Designing a minibinder against a JmjC domain-containing protein

An arginine in a surface loop, offering both a positive charge and a long stem to pack against, marks this site on a JmjC domain-containing protein from Bacteroidota. Lysines, acidic side chains and exposed leucines make up much of its surroundings.

Target sequence, possibly one domain of the protein: MSTLTAQKQSAYSHLTSIDKRSNLSHRELLAEYIEPGIPVVLTDVARKWGAMGKFTPAFFKKTYGHLTKEIKGQSYTVAEVVDRIMVSSPANPAPYPCNLNIERYFPELMDELKPEIVFGKSDRIKHPLLPKLMLRGTEVYELFLGGNGASFPYLHVDALFLHTQITQLYGAKDFILYSPDQVAYMYPKEENKKVSQVDIFNPNYEKFPLFKKAKSIRVTVEEGETILFPTKWWHTTQIHEPSVSVGRVHLNTWNWADFTQDNYDLRKKNHPAVALATLAYGKVLGRLIDMQEKMSTPA

Starting binder, 78 residues: MKSRKIRRLLRALKRFARRNKGLNKFVVDGIIDLLEYTYLPDPVYDYDDFVDVVYRYLPLVTPELAEEMIRAIERIAR

Backbone model:
């Protein structure tokens, strides 16, 4: 054990690209990607979805074009956003990000996102004893609309330390990722440790000299493909064509401790007794679910 | 850093929390904590994202408070 940290760093340092896989069994997904904490692109999950071929820019303009979204302080209709993304360029980019919670704005479309992936031994987000307030509301499923020239505005780790799934239903999206062991090169913001201070597309090496050591992994997620990446992987995106994607977050045994700690931190400043109760409940529930999963796992 | 609408929403929610007791106050305090801890520091979230959080938890408060909160949201959105 005195070499555990070196072994972990060596495991990430051998990763030079992200695998694209098809016909992956759940056991293989667990053993090869979930347990080791390694991203993967699945090429055959979304092709079973009703959303494939249906979730296009034209569909959202026609059916949901009246909905509004505020983007960087400006209000747009979905129809306006779609018109902009169809002619978007780096010199005149469409508004981005444009994200809408699917369960809230498009609940009838939830059936088009099946079959679901279980990124873990069970789907803990759906556990009946998981309190609604611990999930922090509305981000389980999100729709993203974007055009050529868009990039996600920063390099980050996802909220609640949740694992991330992004499925491309129209067009492609580039992902740029940095492994969790590179946090020292990311210069997290003091007020929000989940956001990097570095603009990776125009880095200020005078302010952030350690970023010169950072090693990114890049992958294009094509139409019909799904990327899964574990919590604490730093990531951002670039878009070069009209893009419709659906994001989902995941909770399993490997991010449970971070998730429950983040729920404690959320409440501790103003409501410390609630924070302690939340932490205690989360620890007990985590042990219960771990036990349930062991009883369900084949020997 | 955040829009005027977001600041007005947070101010209104804090007023609702001060004017209420029991379960109503407990839920509104939880909404405020979530918004300030998770949403406010993250540049990706705009006013509509804050509103979505509030709407998701409205079933947990009394109908009278829910109506007051909806009216406040609508007035701010103009």
């Amino acid at each position: 054990m005195s070499t555990l940290t070196a072994q972990k760093q060596s495991a990430y340092s051998h990763l030079t690209s992200i695998d694209k896989r098809s016909n992956l069994s759940h056991r293989e997904l667990l053993a090869e990607y979930i347990e080791p904490g390694i991203p993967v692109v699945l090429t055959d999950v979304a092709r079973k979805w009703g959303a494939m071929g249906k979730f296009t820019p034209a569909f959202f303009k026609k059916t949901y074009g009246h909905l509004t979204k505020e983007i960087k302080g400006q209000s747009y209709t979905v129809a306006e956003v779609v018109d902009r993304i169809m002619v978007s360029s780096p010199a005149n980019p469409a508004p981005y990000p444009c994200n809408l919670n699917i369960e809230r704005y498009f609940p009838e479309l939830m059936d088009e996102l099946k079959p679901e992936i279980v990124f873990g031994k069970s789907d803990r987000i759906k556990h009946p004893l998981l309190p609604k307030l611990m999930l922090r509301g509305t981000e389980v499923y999100e729709l993203f609309l974007g055009g050529n020239g868009a990039s996600f505005p920063y390099l980050h780790v996802d909220a609640l330390f949740l694992h991330t799934q992004i499925t491309q239903l129209y067009g492609a999206k580039d992902f740029i990722l940095y492994s969790p062991d590179q946090v020292a090169y990311m210069y997290p913001k003091e007020e929000n440790k989940k956001v990097s201070q570095v603009d990776i597309f125009n880095p200020n090496y005078e302010k952030f000299p350690l970023f010169k050591k950072a090693k990114s992994i890049r992958v294009t997620v094509e139409e019909g493909e799904t990327i899964l990446f574990p919590t604490k992987w730093w990531h951002t995106t670039q878009i070069h064509e009209p893009s419709v994607s659906v994001g989902r977050v995941h909770l399993n045994t490997w991010n449970w401790a971070d998730f429950t700690q983040d729920n404690y931190d959320l409440r501790k400043k103003n409501h410390p007794a609630v924070a302690l109760a939340t932490l205690a409940y989360g620890k007990v529930l985590g042990r219960l679910i771990d036990m349930q999963e062991k009883m369900s796992t084949p020997a | 850093m955040k829009s005027r609408k977001i600041r007005r929403l947070l101010r209104a929610l804090k007023r609702f929390a001060r004017r209420n007791k029991g379960l109503n106050k407990f839920v509104v305090d939880g909404i405020i904590d979530l918004l300030e801890y998770t949403y406010l520091p993250d540049p990706v979230y705009d006013y509509d994202d804050f509103v979505d959080v509030v709407y998701r938890y409205l079933p947990l408060v009394t109908p009278e408070l829910a109506e007051e909160m909806i009216r406040a949201i609508e007035r701010i959105a103009r």

That arginine is the target's Arg136. The binder meets the site with its second helix, its third helix and the loop between them. Each variant is made from the running best, initially the starting design, and compared with it. All structures and outcomes here are computed predictions, and real binding may differ.

1. What follows from D33Q/V44Y, when binder Asp33 forms a salt bridge with target Arg267 and hydrogen bonds to Asn270 and His271, and binder Val44 rests on target Pro97, Phe152 and Tyr154? The variant ranks lower and is dropped. Gln33 keeps only the His271 bond, while Tyr44 exchanges Tyr154 for target Asn99 and Phe144. Losing the charge pair is a plausible cost, but so is the extra bulk in the loop.

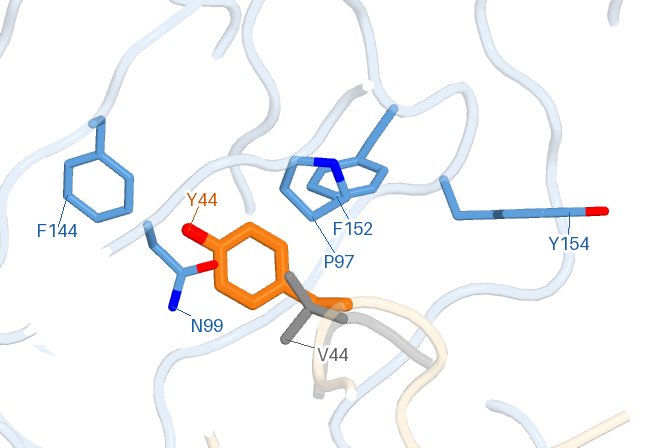
V44Y, with the old side chain in gray, the new one in orange, and target Pro97, Asn99, Phe144, Phe152 and Tyr154 in blue. Each close-up shows one of several predicted models, with close polar atoms joined by dashes; the discussion ignores those that don't recur across predictions.

2. Binder Lys5 grazes target Glu70, while binder Tyr37 hydrogen bonds to target Asp262 and lies against Asp265 and Leu266. How does K5T/Y37N fare? It underperforms the starting design in silico by a wide margin, and the binder can no longer be placed reliably. The larger contact makes Tyr37 the likelier loss, since asparagine lacks its reach and flat surface, though the edits are not separated.

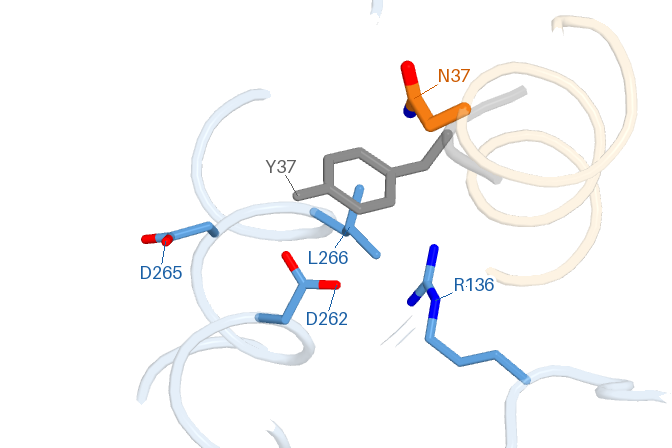
Y37N beside target Arg136, Asp262, Asp265 and Leu266.

3. What does D52R do in the third helix, where binder Asp52 makes a salt bridge with target Arg104 and a hydrogen bond to Tyr105? This variant ranks far lower, so the starting design stays. No dependable binding arrangement emerges. The edit probably turns attraction into repulsion by facing one arginine with another, and the longer side chain may also crowd the site.

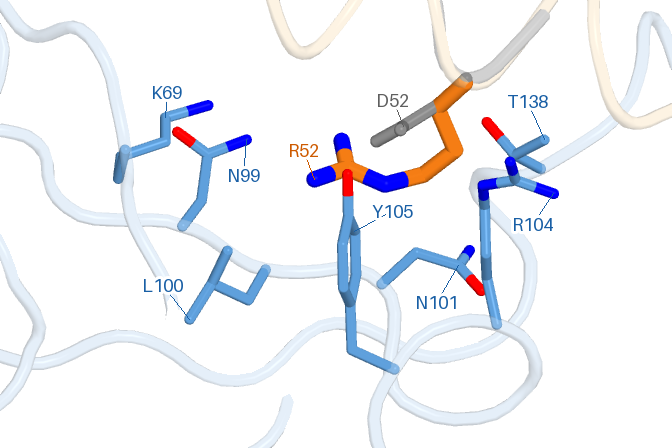
D52R, with the variant laid onto the earlier design's pose, near target Lys69, Arg104 and Tyr105.

4. Binder Lys21 sits in the loop after the first helix and has no lasting contact with the target. What comes of K21R? It ranks higher and becomes the running best. Arg21 keeps the positive charge and likewise has no stable partner on the target, so the contacts do not explain the gain.

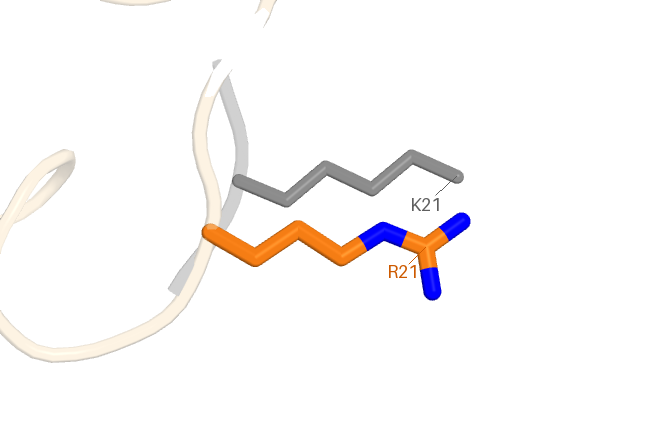
K21R, with no target residue close enough to be drawn.

5. How does A17S compare, given that Ala17, in the binder's first helix, makes no regular contact with the target? The variant ranks about level with the running best and is not kept. Ser17 also stays off the interface, where a small added hydroxyl seems to matter little.

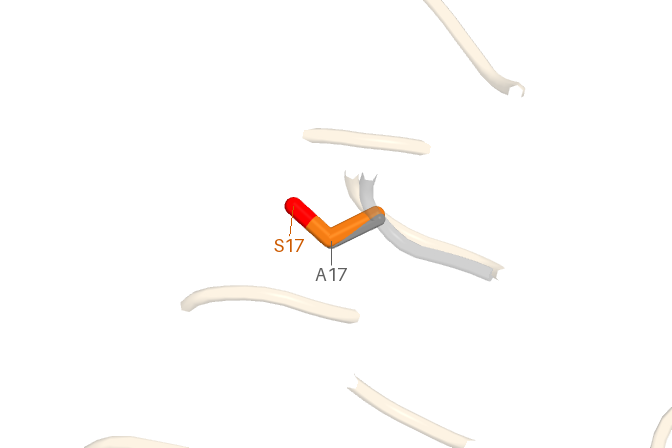
A17S, with no target residue near enough to show.

6. Binder Tyr39 brushes target Arg136, and binder Asp46 hydrogen bonds to the backbone of target Lys72 while lying against the similarly charged Glu70. Where does Y39F/D46H rank? It ranks lower, and both edits are discarded. Phe39 has no consistent contact, and binder Tyr57 comes away from Arg136. His46 lies along target Glu70, Ile71 and Lys72 and bonds to the Gly73 backbone. Any relief of repulsion between the acids is apparently outweighed, though by which edit is unclear.

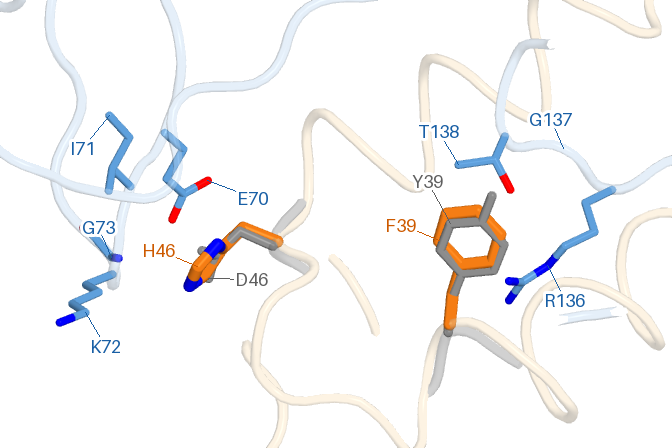
D46H and Y39F with target Glu70, Ile71, Lys72, Gly73 and Arg136.

7. Binder Asp29 hydrogen bonds to target His271, binder Asp49 pairs with target Lys69, and binder Arg56 bonds to the backbone of target Gly137 while pairing with Glu139. What is the effect of D29Y/D49S/R56L? The variant heavily underperforms in silico. Tyr29 touches His271 without the bond, Ser49 scarcely reaches Lys69, and Leu56 leans on target Arg136. Binder Asp33 also loses its salt bridge to target Arg267. Packing seems a poor substitute for these polar links, but no single edit can be blamed.

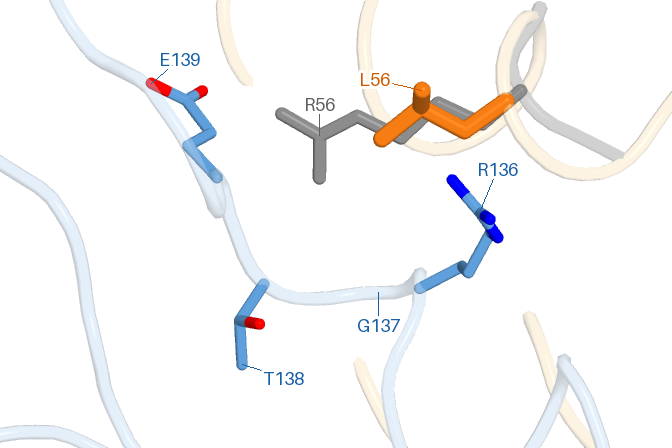
R56L beside target Arg136, Gly137, Thr138 and Glu139.

8. What happens with L34Y/Y37E, when binder Leu34 lies against target Arg136 and Leu266, and binder Tyr37 spans target Asp262, Asp265 and Leu266? The pair ranks far lower than the running best. Tyr34 retains the leucine's partners and adds target Gly137, whereas Glu37 holds only Leu266. Replacing a ring with a negative charge near the target's aspartates is a likely penalty, although the larger Tyr34 may contribute.

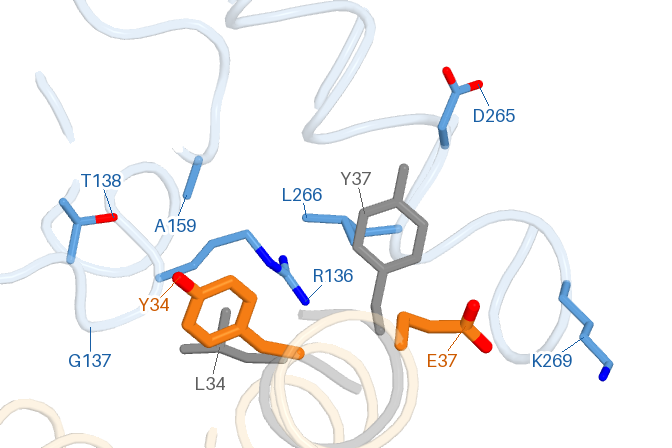
L34Y and Y37E among target Arg136, Gly137, Asp265 and Leu266.

9. Binder Leu34 still touches target Arg136 and Leu266, and binder Val44 sits on target Pro97 and Tyr154. How does L34E/V44A do? It outperforms the running best in silico, and both edits join K21R. Glu34 rests on Leu266, Ala44 only skims target Lys189, and binder Arg56 gains a hydrogen bond to the Arg136 backbone. An acid near Arg136 may suit the local charge, and a smaller residue may let the binder's loop resettle. Either could account for the gain.

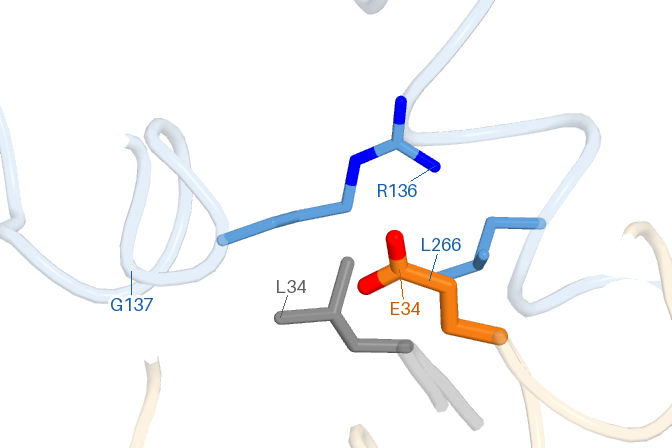
L34E with target Arg136, Gly137 and Leu266.

10. Binder Thr38 lightly touches target Glu191 and Asn192, while binder Asp42 now forms a salt bridge with target Lys189 and lies against the acidic Glu191. What does T38N/D42V bring? A far lower rank, so neither edit is kept. Both new side chains make only glancing contacts, and the salt bridge is gone. Binder Tyr37 also leaves target Asp265, and binder Arg56 loses its backbone bond. The missing charge pair is a reasonable suspect, though this variant alone cannot isolate it.

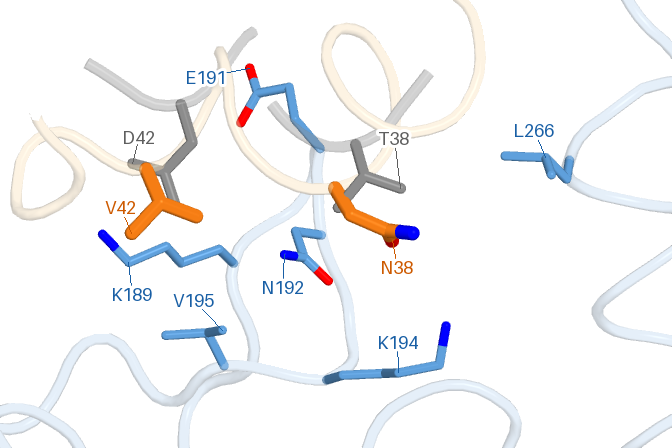
D42V and T38N near target Lys189, Glu191, Asn192, Lys194 and Leu266.

11. What about D42V alone, which replaces the same binder aspartate beside target Lys189 and Glu191? It too ranks far lower. Val42 settles against target Asn192 but cannot pair with the lysine. This edit is therefore enough for a large drop, suggesting that attraction to Lys189 outweighs repulsion from Glu191.

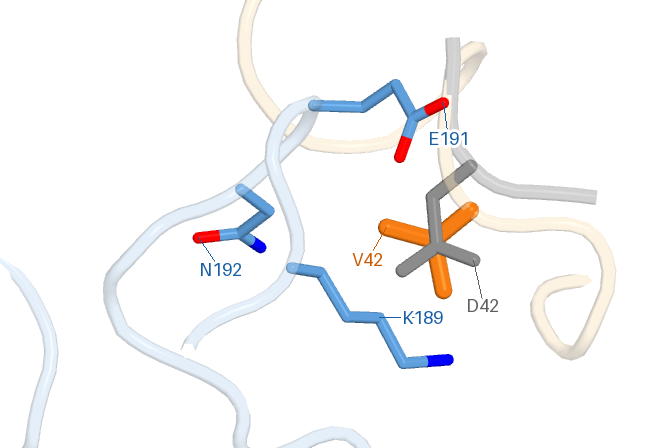
D42V beside target Lys189, Glu191 and Asn192.

12. Binder Arg56 hydrogen bonds to the backbone of target Arg136 and lies along Gly137 and Glu139. How does R56L fare by itself? In silico it underperforms the running best severely. Leu56 makes only faint contact with target Asn101, Gly137 and Thr138. This target loop appears to favor a long hydrogen bond donor, and leucine's shorter side chain has nothing to donate.

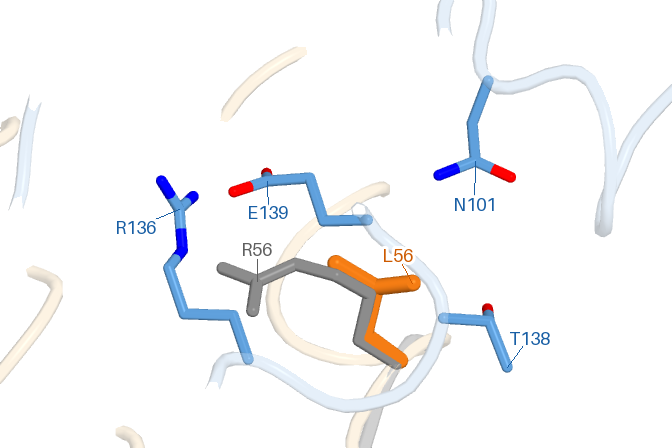
R56L, with the old binder laid onto the new pose, near target Asn101, Arg136, Thr138 and Glu139.

13. Where does Y37L/D52Q land, now that binder Tyr37 covers target Asp265 and Leu266 and binder Asp52 pairs with target Lys69? It ranks far lower and is set aside, with no trustworthy placement from which to read new contacts. Leucine gives up the aromatic ring and glutamine the charge. Either loss could be responsible, and both fit the earlier results at these positions.

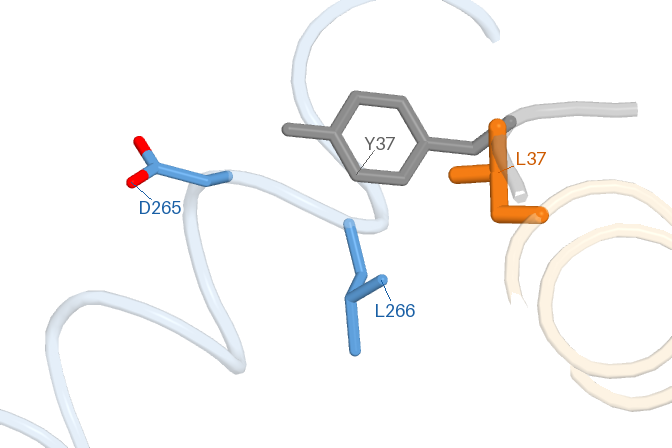
Y37L next to target Asp265 and Leu266.

14. Binder Phe26 nestles against target Leu133 and Val274, while binder Phe50 and Thr62 have no persistent target contact. What results from F26L/F50H/T62S? The variant ranks higher, and all three edits are carried forward. Leu26 keeps the same hydrophobic partners, and His50 and Ser62 stay off the interface. Binder Asp33 gains packing against target His271, while binder Arg56 loses it against target Gly137. Leucine seems sufficient for this patch, but the contacts do not reveal which edit helps.

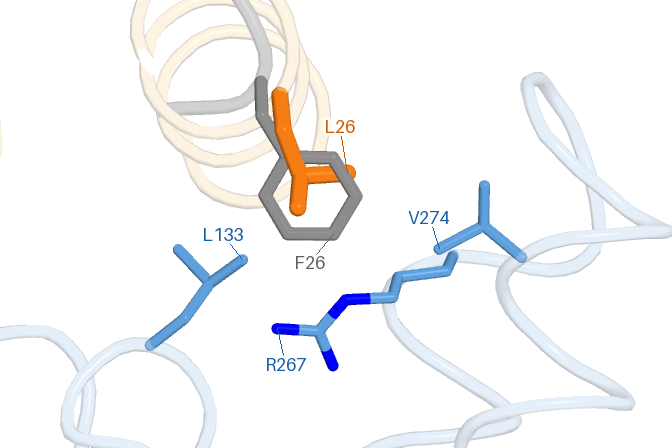
F26L with target Leu133, Arg267 and Val274.

15. What does D42N do, exchanging the binder acid beside target Lys189 and Glu191 for an amide of similar shape? It ranks far lower than the running best. Asn42 hardly meets Lys189, and a new hydrogen bond from binder Tyr45 to target Tyr154 does not compensate. Since asparagine and valine both cost so much, the negative charge is probably what matters here.

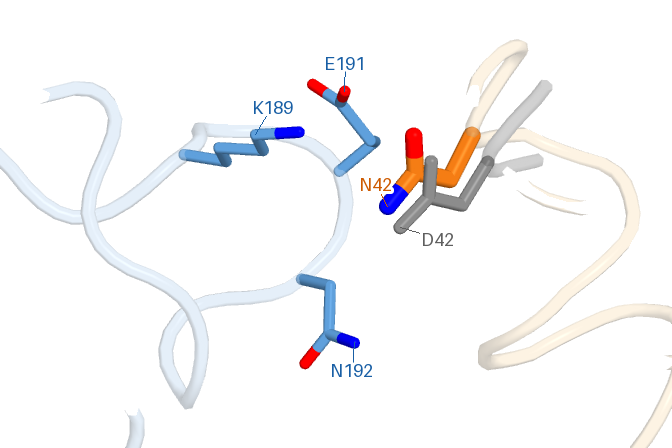
D42N beside target Lys189, Glu191 and Asn192.

16. Binder Val27 just reaches target Leu133, binder Tyr37 rests on target Asp265 and Leu266, and binder Tyr39 now has no settled contact. How does V27I/Y37I/Y39W compare? It underperforms greatly in silico and is rejected. Ile27 and Trp39 add no contact, and Ile37 keeps only Leu266. Along the same helix, binder Asp33 and Glu36 lose their hydrogen bonds to target His271 and Asn270, respectively. A branched side chain in place of the ring may seat this helix less well, though the other edits could share the blame.

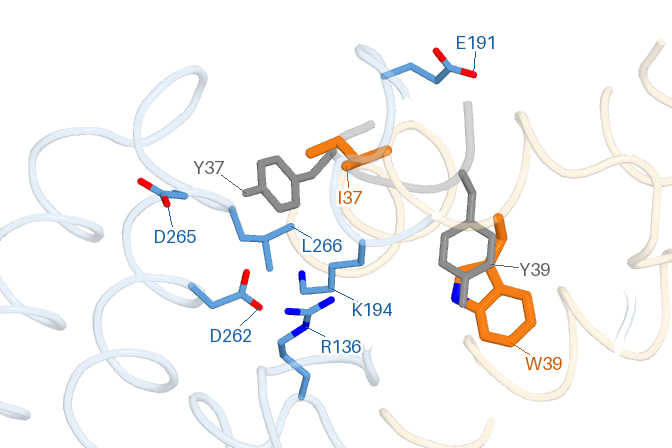
Y37I and Y39W with target Arg136, Asp262, Asp265 and Leu266.

The best design overall is variant 14, which carries K21R/F26L/L34E/V44A/F50H/T62S. It ranks far higher than the starting design, and its interface is predicted with confidence.

Final sequence: MKSRKIRRLLRALKRFARRNRGLNKLVVDGIIDELEYTYLPDPAYDYDDHVDVVYRYLPLVSPELAEEMIRAIERIAR

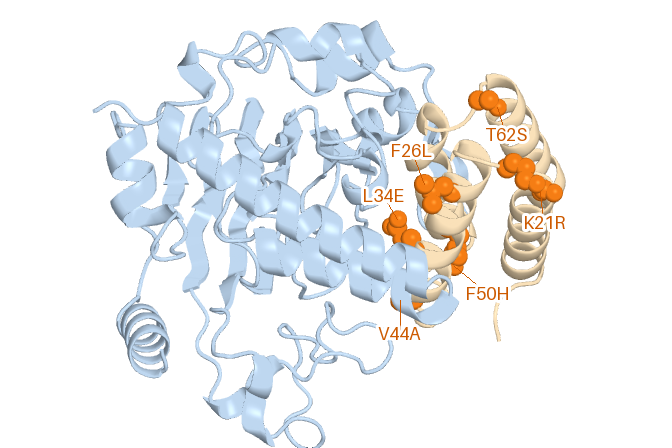
The whole final complex, with the target in pale blue, the binder in pale orange and the side chains that differ from the start as orange spheres.

Against this target, the predictions favor well-placed charges on the binder's connecting loop and third helix. Single edits give the clearest evidence: an aspartate at binder position 42 for target Lys189, an arginine at 56 for the backbone of the target's Arg136 loop, and an aspartate rather than an arginine at 52, which ends up paired with target Lys69.

On the second helix they favor tyrosine at 37, over target Asp265 and Leu266. Every variant replacing it ranks far lower, although each carries other edits too. In the final model, binder Glu34 forms a salt bridge with target Arg136, and binder Asp33 hydrogen bonds to target Asn270 and His271. Nonpolar packing comes from binder Leu26 against target Leu133 and Val274, and from binder Tyr57 against target Leu133 and Arg136. A small residue at binder position 44 is compatible with a higher rank, though never tested alone.

The predictions disfavor neutralizing binder position 42, reversing the charge at 52 and putting leucine at 56. With less certainty, they also argue against removing the ring at 37 or the acid at 33.